A protein surface that mixes nonpolar side chains with charged ones poses a chemical problem. A binder gains by shielding nonpolar atoms from water, but it pays for any polar group it buries without a partner. The target here is a DUF4259 domain-containing protein from Actinomycetes, and the binder is a nanobody of 119 residues.

Target sequence: MTSDFGFWKQGSGDPLEIFDDLAEGITDRLISSPDVLRFREAIVSRWPDLEDSLEPAAYQLEESPGEDEKFVLLGLARRHLEHIPDIFALADRYGLVGYSGVGGEPIGRTSPEPHIEGD

Starting nanobody: DVQLVESGGGLVQAGGSLRLSCAASGFTFSFDLMYWGRQAPGKGREWVSGILVRDGITAYAKSVKGRFTISRDNAKNTLYLQMNNLKPEDTALYYCARLAATGGVTEYWGQGTQVTVSS

Computed backbone of the complex, before any changes:
């Protein structure tokens, strides 16, 4: 597994299956959205050193133009933990969902209720 | 009903050590990222150190690397920050946080524990 997190705007089916598809270069379940590209651009603008941790890479876009509007894959293990909370907040601002390969769980969803209280 | 309760702060002379604790309750440690942040008077919030709990991968802000150590005791559901060689600029309210990938709330955080380092 080369990516820790996947983000997209809208996809059909189970987030884990979409994430596994992305590892194989398959984007058939994903809808293009400018919000995905804006998210990528915001990451690179704020943290230029992260560009090398994002897919699609520039060479991948030469062969498959437009995939930068379908998904962002991020490989952050070991280097960039300090940015993860801000990256998740940024993804939420653009209405993105996705999957955490590290946590084994979906990313992003609408919830009306934060849980801060003890049991 | 996640709760995070920080403790272990206090007044310490420069060069001294403190160990902060963050007791978690209301949920098993199913989320993979926890971290410590701090806020000094007149400054914005600063990320200090984080840990991917499942993998044990850690990261530190440049200002604390080599002096602070983040760790976790899974049996006690407790996150620690060992702070050595403390400096006056480490004076701040320290809080722990948990990044939630689902449920619409991206961070859970405690009320904090004060650390004051005298010269």

All structures are generated by a model, and all effects on binding are predicted from those structures rather than measured. Residues are numbered sequentially along each chain, not by an antibody scheme. Substitutions are made in the binder, always on the running best. At first this is the starting design, which has no reliable placement on the target.

Round 1 changes arginine 54 to glycine in CDR2, the second binding loop. The swap is predicted to leave an about equally good binder. A long cationic side chain disappears, but neither version docks convincingly, so there are no contacts to compare. Arg54 stays.

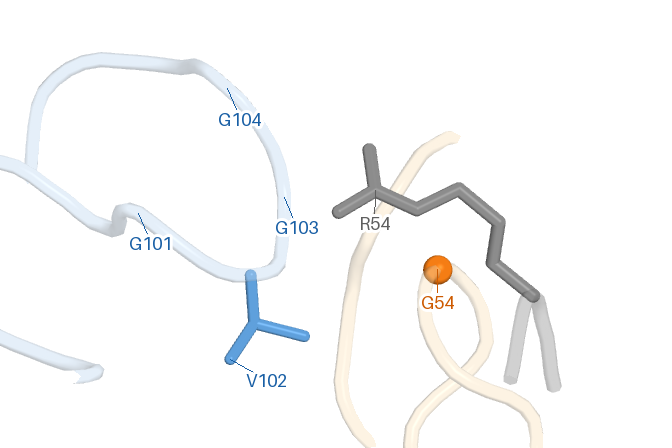
Arginine 54 to glycine, with the old side chain in gray, the new residue in orange and target residues Gly101 to Gly104 in blue. These views use one predicted model apiece and draw its polar contacts as dashes; the discussion ignores those that don't recur across predictions.

Round 2 changes glutamate 107 to isoleucine in CDR3. Relative to the running best, the variant is expected to bind about the same. Trading a carboxylate for a branched hydrocarbon leaves the placement unresolved, and the substitution is dropped.

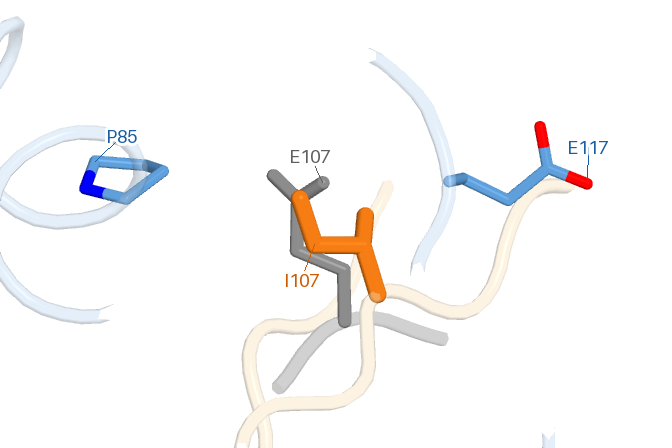
Glutamate 107 to isoleucine, with target Pro85 and Glu117.

Round 3 changes alanine 101 to arginine and glycine 103 to lysine, both in CDR3. Predicted binding is impaired. Two small residues become long and positive, but without a dependable complex the cause remains unclear. The starting design stands.

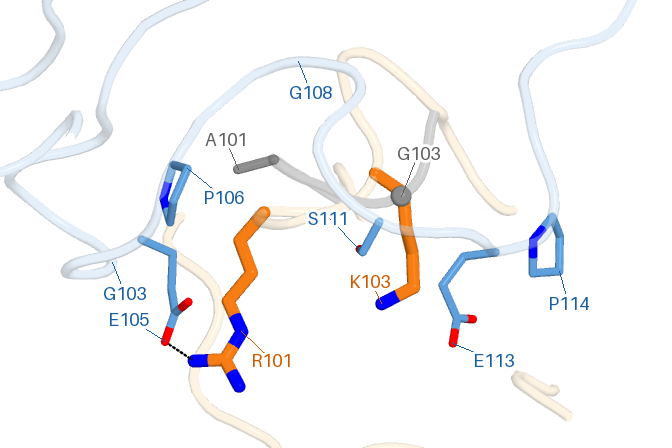
Alanine 101 to arginine and glycine 103 to lysine, with target residues including Glu105, Pro106 and Glu113.

Round 4 changes tyrosine 35 to threonine in CDR1 and glycine 104 to asparagine in CDR3. Computationally, this binder compares unfavorably with the running best and is discarded. It gives up an aromatic ring and some backbone freedom, though no trustworthy contacts link either to the loss.

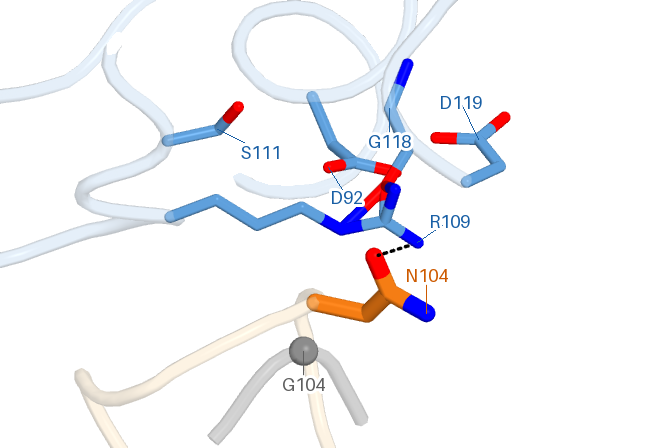
Glycine 104 to asparagine, with target residues including Asp92, Arg109 and Ser111.

Round 5 changes aspartate 32 to glutamate in CDR1 and arginine 54 to lysine in CDR2. Swapping these in is predicted to give a stronger binder, now with a well-defined position on the target. Binder Glu32 hydrogen-bonds to target Ser100 and to the backbone of target Gly103, while binder Lys54 rests against target Val102.

Both substitutions conserve charge, so geometry is the likely explanation. Glutamate reaches one methylene farther than aspartate, and lysine ends in a smaller group than arginine. Their contributions cannot be separated, and both pass into the new running best.

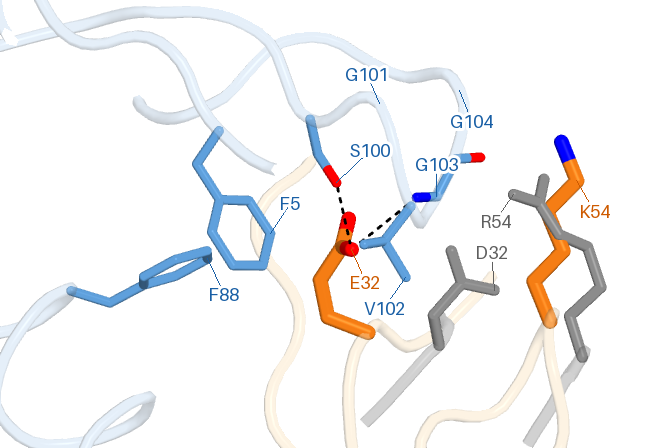
Aspartate 32 to glutamate and arginine 54 to lysine, with target residues including Ser100, Val102 and Gly103.

Round 6 changes threonine 102 to isoleucine and glutamate 107 to leucine in CDR3. Relative to the running best, the pair is expected to bind worse. Binder Thr102 hydrogen-bonds to target Glu105, whereas binder Glu107 only grazes target Pro85. Isoleucine has no hydroxyl to offer that carboxylate, which may account for the loss. The variant cannot be placed reliably and is set aside.

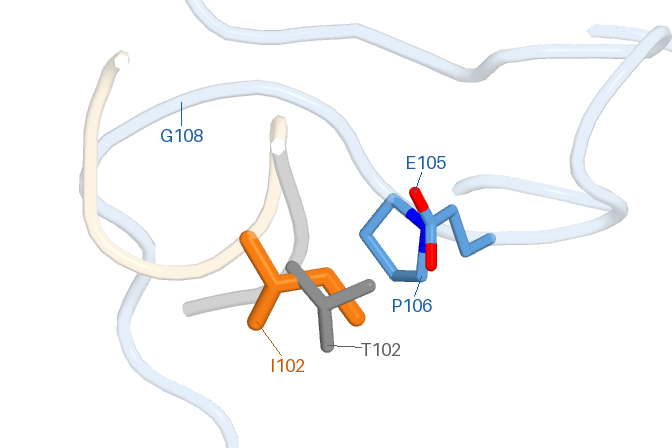
Threonine 102 to isoleucine, with target Glu105, Pro106 and Gly108.

Round 7 changes glycine 104 to glutamate and valine 105 to glutamate in CDR3. Modelled binding is severely impaired. In the running best, Gly104 brushes target Gly108 and Arg109, and Val105 lies against target Phe88 and Asp92. A carboxylate in place of the valine would face an aromatic ring and another acid, plausibly incurring both desolvation and repulsion. The docking becomes uncertain, and neither substitution is kept.

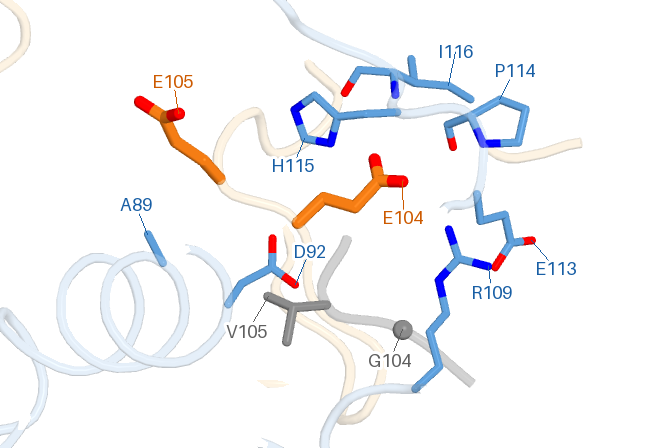
Glycine 104 and valine 105 to glutamate, overlaid on the earlier design's pose, with target residues including Asp92 and Arg109.

Round 8 changes serine 30 to arginine in CDR1 and glutamate 107 to threonine in CDR3. In the computation, this binder fares worse than the running best, which is retained. Binder Ser30 hydrogen-bonds to target Glu105, and binder Glu107 is marginal to the interface. Arginine might seem a natural partner for the target's acid, yet no convincing complex forms. It may be too long for a spot that serine already reaches.

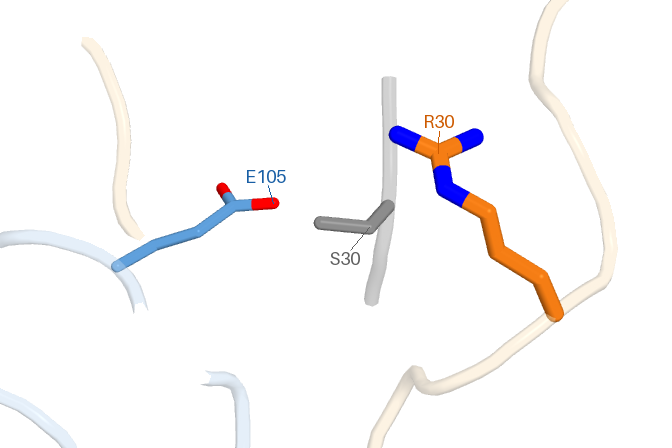
Serine 30 to arginine, overlaid on the earlier design's pose, with target Glu105.

Round 9 changes serine 30 to asparagine and, in CDR2, threonine 58 to phenylalanine. The exchange is predicted to leave a weaker binder, with no settled orientation. Asparagine may not reproduce the serine's hydrogen bond to target Glu105, and a phenyl ring may not fit where binder Thr58 skims target Arg78 and Leu81. Both are dropped.

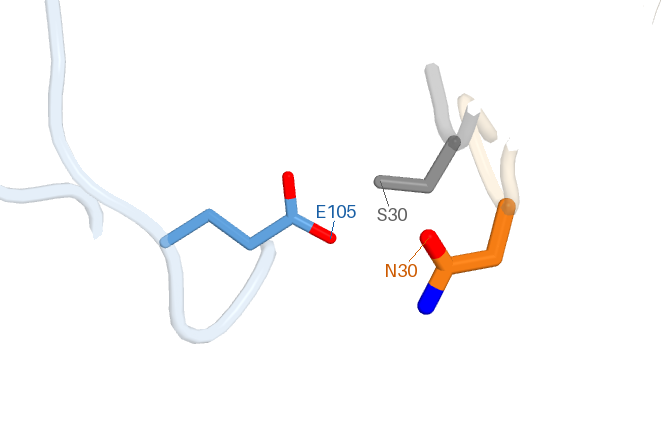
Serine 30 to asparagine, overlaid on the earlier design's pose, with target Glu105.

Round 10 changes threonine 58 to tryptophan and valine 105 to arginine. Relative to the running best, this variant is expected to bind far worse, and it is discarded. Arginine could in principle pair with target Asp92, but the placement becomes unreliable. Charges of both signs have now fared badly at binder position 105, which suggests that nonpolar contact with target Phe88 matters more. The bulky tryptophan could also be responsible.

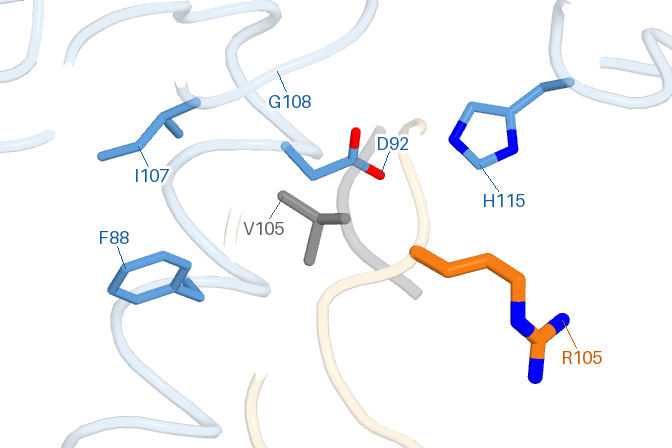
Valine 105 to arginine, with target residues including Phe88, Asp92 and Ile107.

Round 11 changes glycine 50 to glutamate in CDR2 and threonine 106 to glycine in CDR3. Predicted binding is greatly impaired, and no clear pose survives. Binder Gly50 just reaches target Leu81, so glutamate may force bulk and charge against a hydrocarbon. Binder Thr106 has no consistent target contact, although glycine there could loosen the loop. The running best is unchanged.

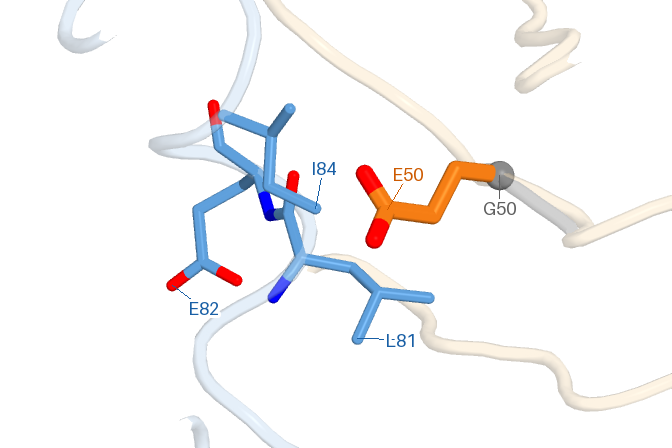
Glycine 50 to glutamate, overlaid on the earlier design's pose, with target Leu81, Glu82 and Ile84.

Round 12 changes glutamate 32 to aspartate and glutamate 107 to aspartate. Computationally, the variant binds less well than the running best and loses its defined placement. Each side chain shortens without changing charge. Binder Asp32 may fall short of target Ser100 and the Gly103 backbone, a likelier cause than losing the slight contact between binder Glu107 and target Pro85. Both glutamates stay.

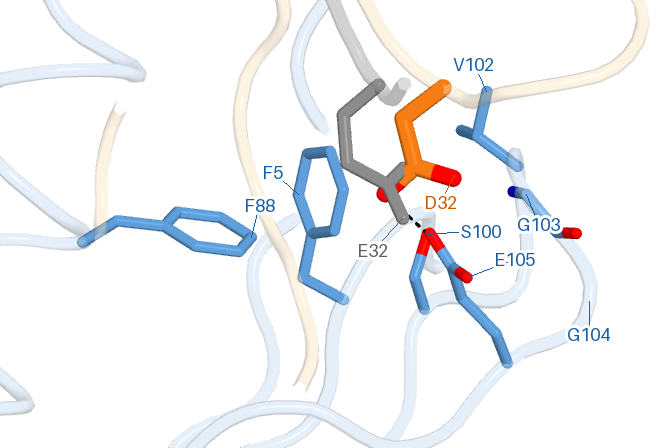
Glutamate 32 to aspartate, with target residues including Phe88, Ser100 and Gly103.

Round 13 changes glutamate 32 to leucine and threonine 102 to asparagine. Swapping these in is predicted to give a stronger binder, which becomes the running best. Binder Leu32 gives up the glutamate's hydrogen bonds and settles against target Phe88. Binder Asn102 only brushes target Glu105, to which the threonine was hydrogen-bonded. Elsewhere, binder Ser30 loses its bond to that same acid, and binder Leu99 loses contact with target Ile84.

Hydrogen bonds at an interface largely replace bonds to water, so covering an aromatic ring with leucine may be worth more than keeping them. This remains an inference, because the two substitutions arrive together.

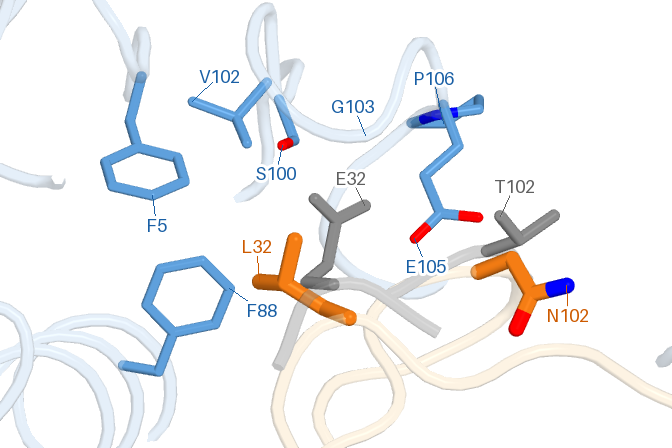
Glutamate 32 to leucine and threonine 102 to asparagine, with target residues including Phe5, Phe88 and Glu105.

Round 14 changes glycine 50 to asparagine and leucine 52 to tyrosine in CDR2. Relative to the running best, the pair is expected to bind far worse. Binder Leu52 fits against target Leu81 and Val102, with binder Gly50 also close to that leucine. Enlarging both residues and adding polar groups probably crowds this nonpolar patch. The variant has no dependable docking and is not kept.

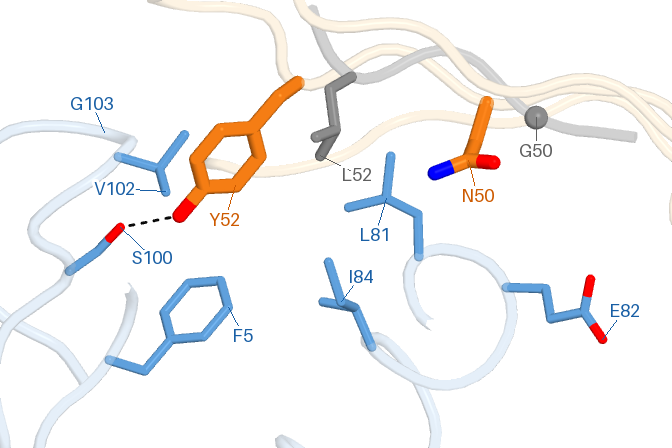
Glycine 50 to asparagine and leucine 52 to tyrosine, with target residues including Leu81, Ile84 and Val102.

Round 15 changes isoleucine 57 to valine in CDR2 and glycine 104 to alanine in CDR3. Modelled binding is essentially unchanged. Binder Val57 leans on target Arg78 as the isoleucine does, and binder Ala104 still only skims target Gly108 and Arg109. A backbone hydrogen bond appears between binder Gly103 and target Gly108 without a clear benefit. These small changes seem tolerated but are not carried forward.

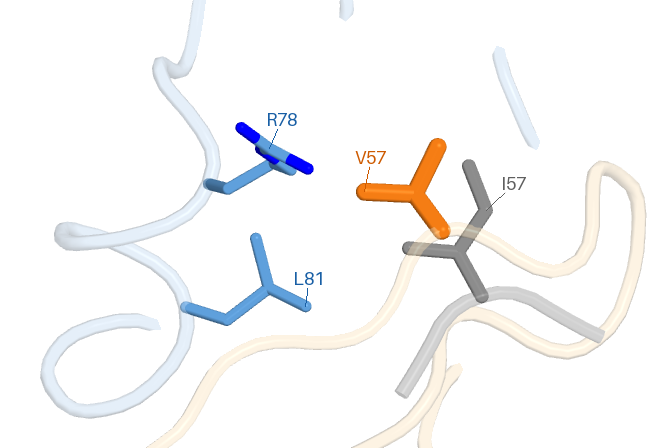
Isoleucine 57 to valine, with target Arg78 and Leu81.

Round 16 changes leucine 32 to asparagine and alanine 101 to tryptophan. Computationally, this binder compares unfavorably with the running best. Binder Trp101 spreads over target Phe88, Ser100, Gly103 and Glu105 and makes a backbone hydrogen bond with target Gly108, whereas the alanine's contacts are faint. However, the pose shifts, and binder Asn32 leaves target Phe88 to graze target Val102. Binder Thr106 takes over from Val105 on the phenylalanine, and binder Leu33 loses target Pro85. The large ring apparently gains its contacts at the expense of better packing elsewhere, and the pair is dropped.

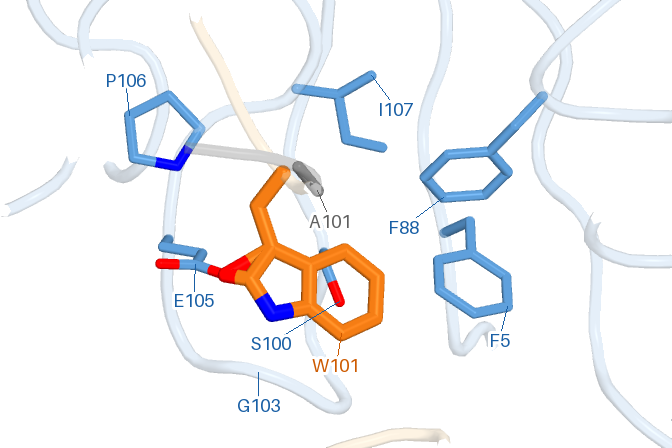
Alanine 101 to tryptophan, with target residues including Phe88, Ser100, Gly103 and Glu105.

Round 17 changes phenylalanine 29 to leucine in CDR1 and lysine 54 to glycine. The swap is predicted to leave a much weaker binder of uncertain orientation, so neither is kept. In the running best, Lys54 hydrogen-bonds to the backbone of target Gly103. Binder Phe29 has no lasting target contact but may support its loop from within. Either loss could matter. Glycine at position 54 makes little difference in round 1, perhaps because that design has no defined interface to disturb.

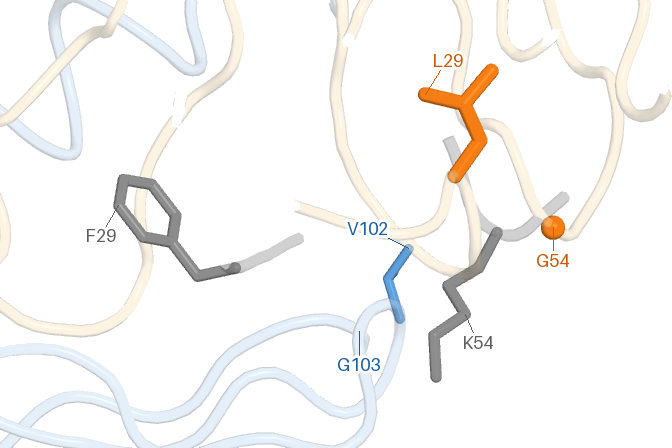
Phenylalanine 29 to leucine and lysine 54 to glycine, with target Val102 and Gly103.

Round 18 changes valine 105 to isoleucine in CDR3. Relative to the running best, this variant is expected to bind far better, and it is adopted. Binder Ile105 keeps the valine's contacts with target Phe88 and Asp92 and also reaches target Ile107 and Gly108. Nearby, binder Asn102 now nestles against target Glu105 and Pro106, and binder Gly103 forms a backbone hydrogen bond with target Gly108. Because the substitution is made alone, the gain belongs to it. The extra methylene probably fills a gap and helps seat the loop.

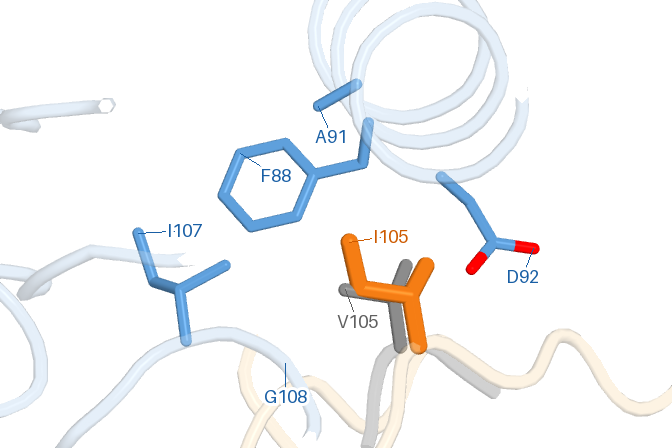
Valine 105 to isoleucine, with target Phe88, Ala91, Asp92, Ile107 and Gly108.

This design is the best overall. It differs from the start by Leu32, Lys54, Asn102 and Ile105, has a confidently modelled interface and is predicted to bind far better than the starting nanobody.

Final sequence: DVQLVESGGGLVQAGGSLRLSCAASGFTFSFLLMYWGRQAPGKGREWVSGILVKDGITAYAKSVKGRFTISRDNAKNTLYLQMNNLKPEDTALYYCARLAANGGITEYWGQGTQVTVSS

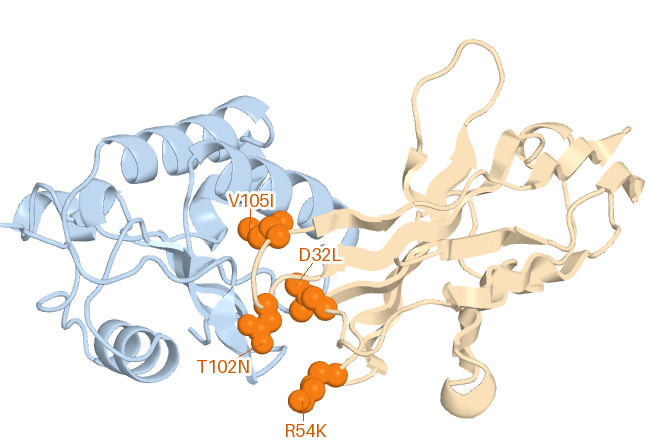
The whole final complex, with the target in pale blue, the binder in pale orange and the side chains that differ from the start as orange spheres.

Against this target, the predictions favor medium-sized aliphatic side chains around target Phe88. Binder Ile105 has the clearest support, and it is joined there by Leu99, the small Ala101 and Leu32, which also meets target Phe5. Binder Leu33, Tyr35, Leu52, Ala59 and framework Trp47 cover the target's helical stretch from Leu81 to Pro85.

The favored polar contacts surround this packing. Binder Asp55 forms a salt bridge with target Arg78, binder Ser30 again hydrogen-bonds to target Glu105, and binder Lys54 lies against target Gly103. The backbones of binder Ala101, Gly103 and Gly104 hydrogen-bond to that of target Gly108.

The evidence on what to avoid comes from paired substitutions and is less certain. The predictions disfavor charge at binder position 105, short polar residues at 32, larger residues at 30, 50, 52, 58 and 101, and trimming Phe29 and Lys54 together. They favor closer nonpolar packing on target Phe88 that leaves the rest of the interface in place.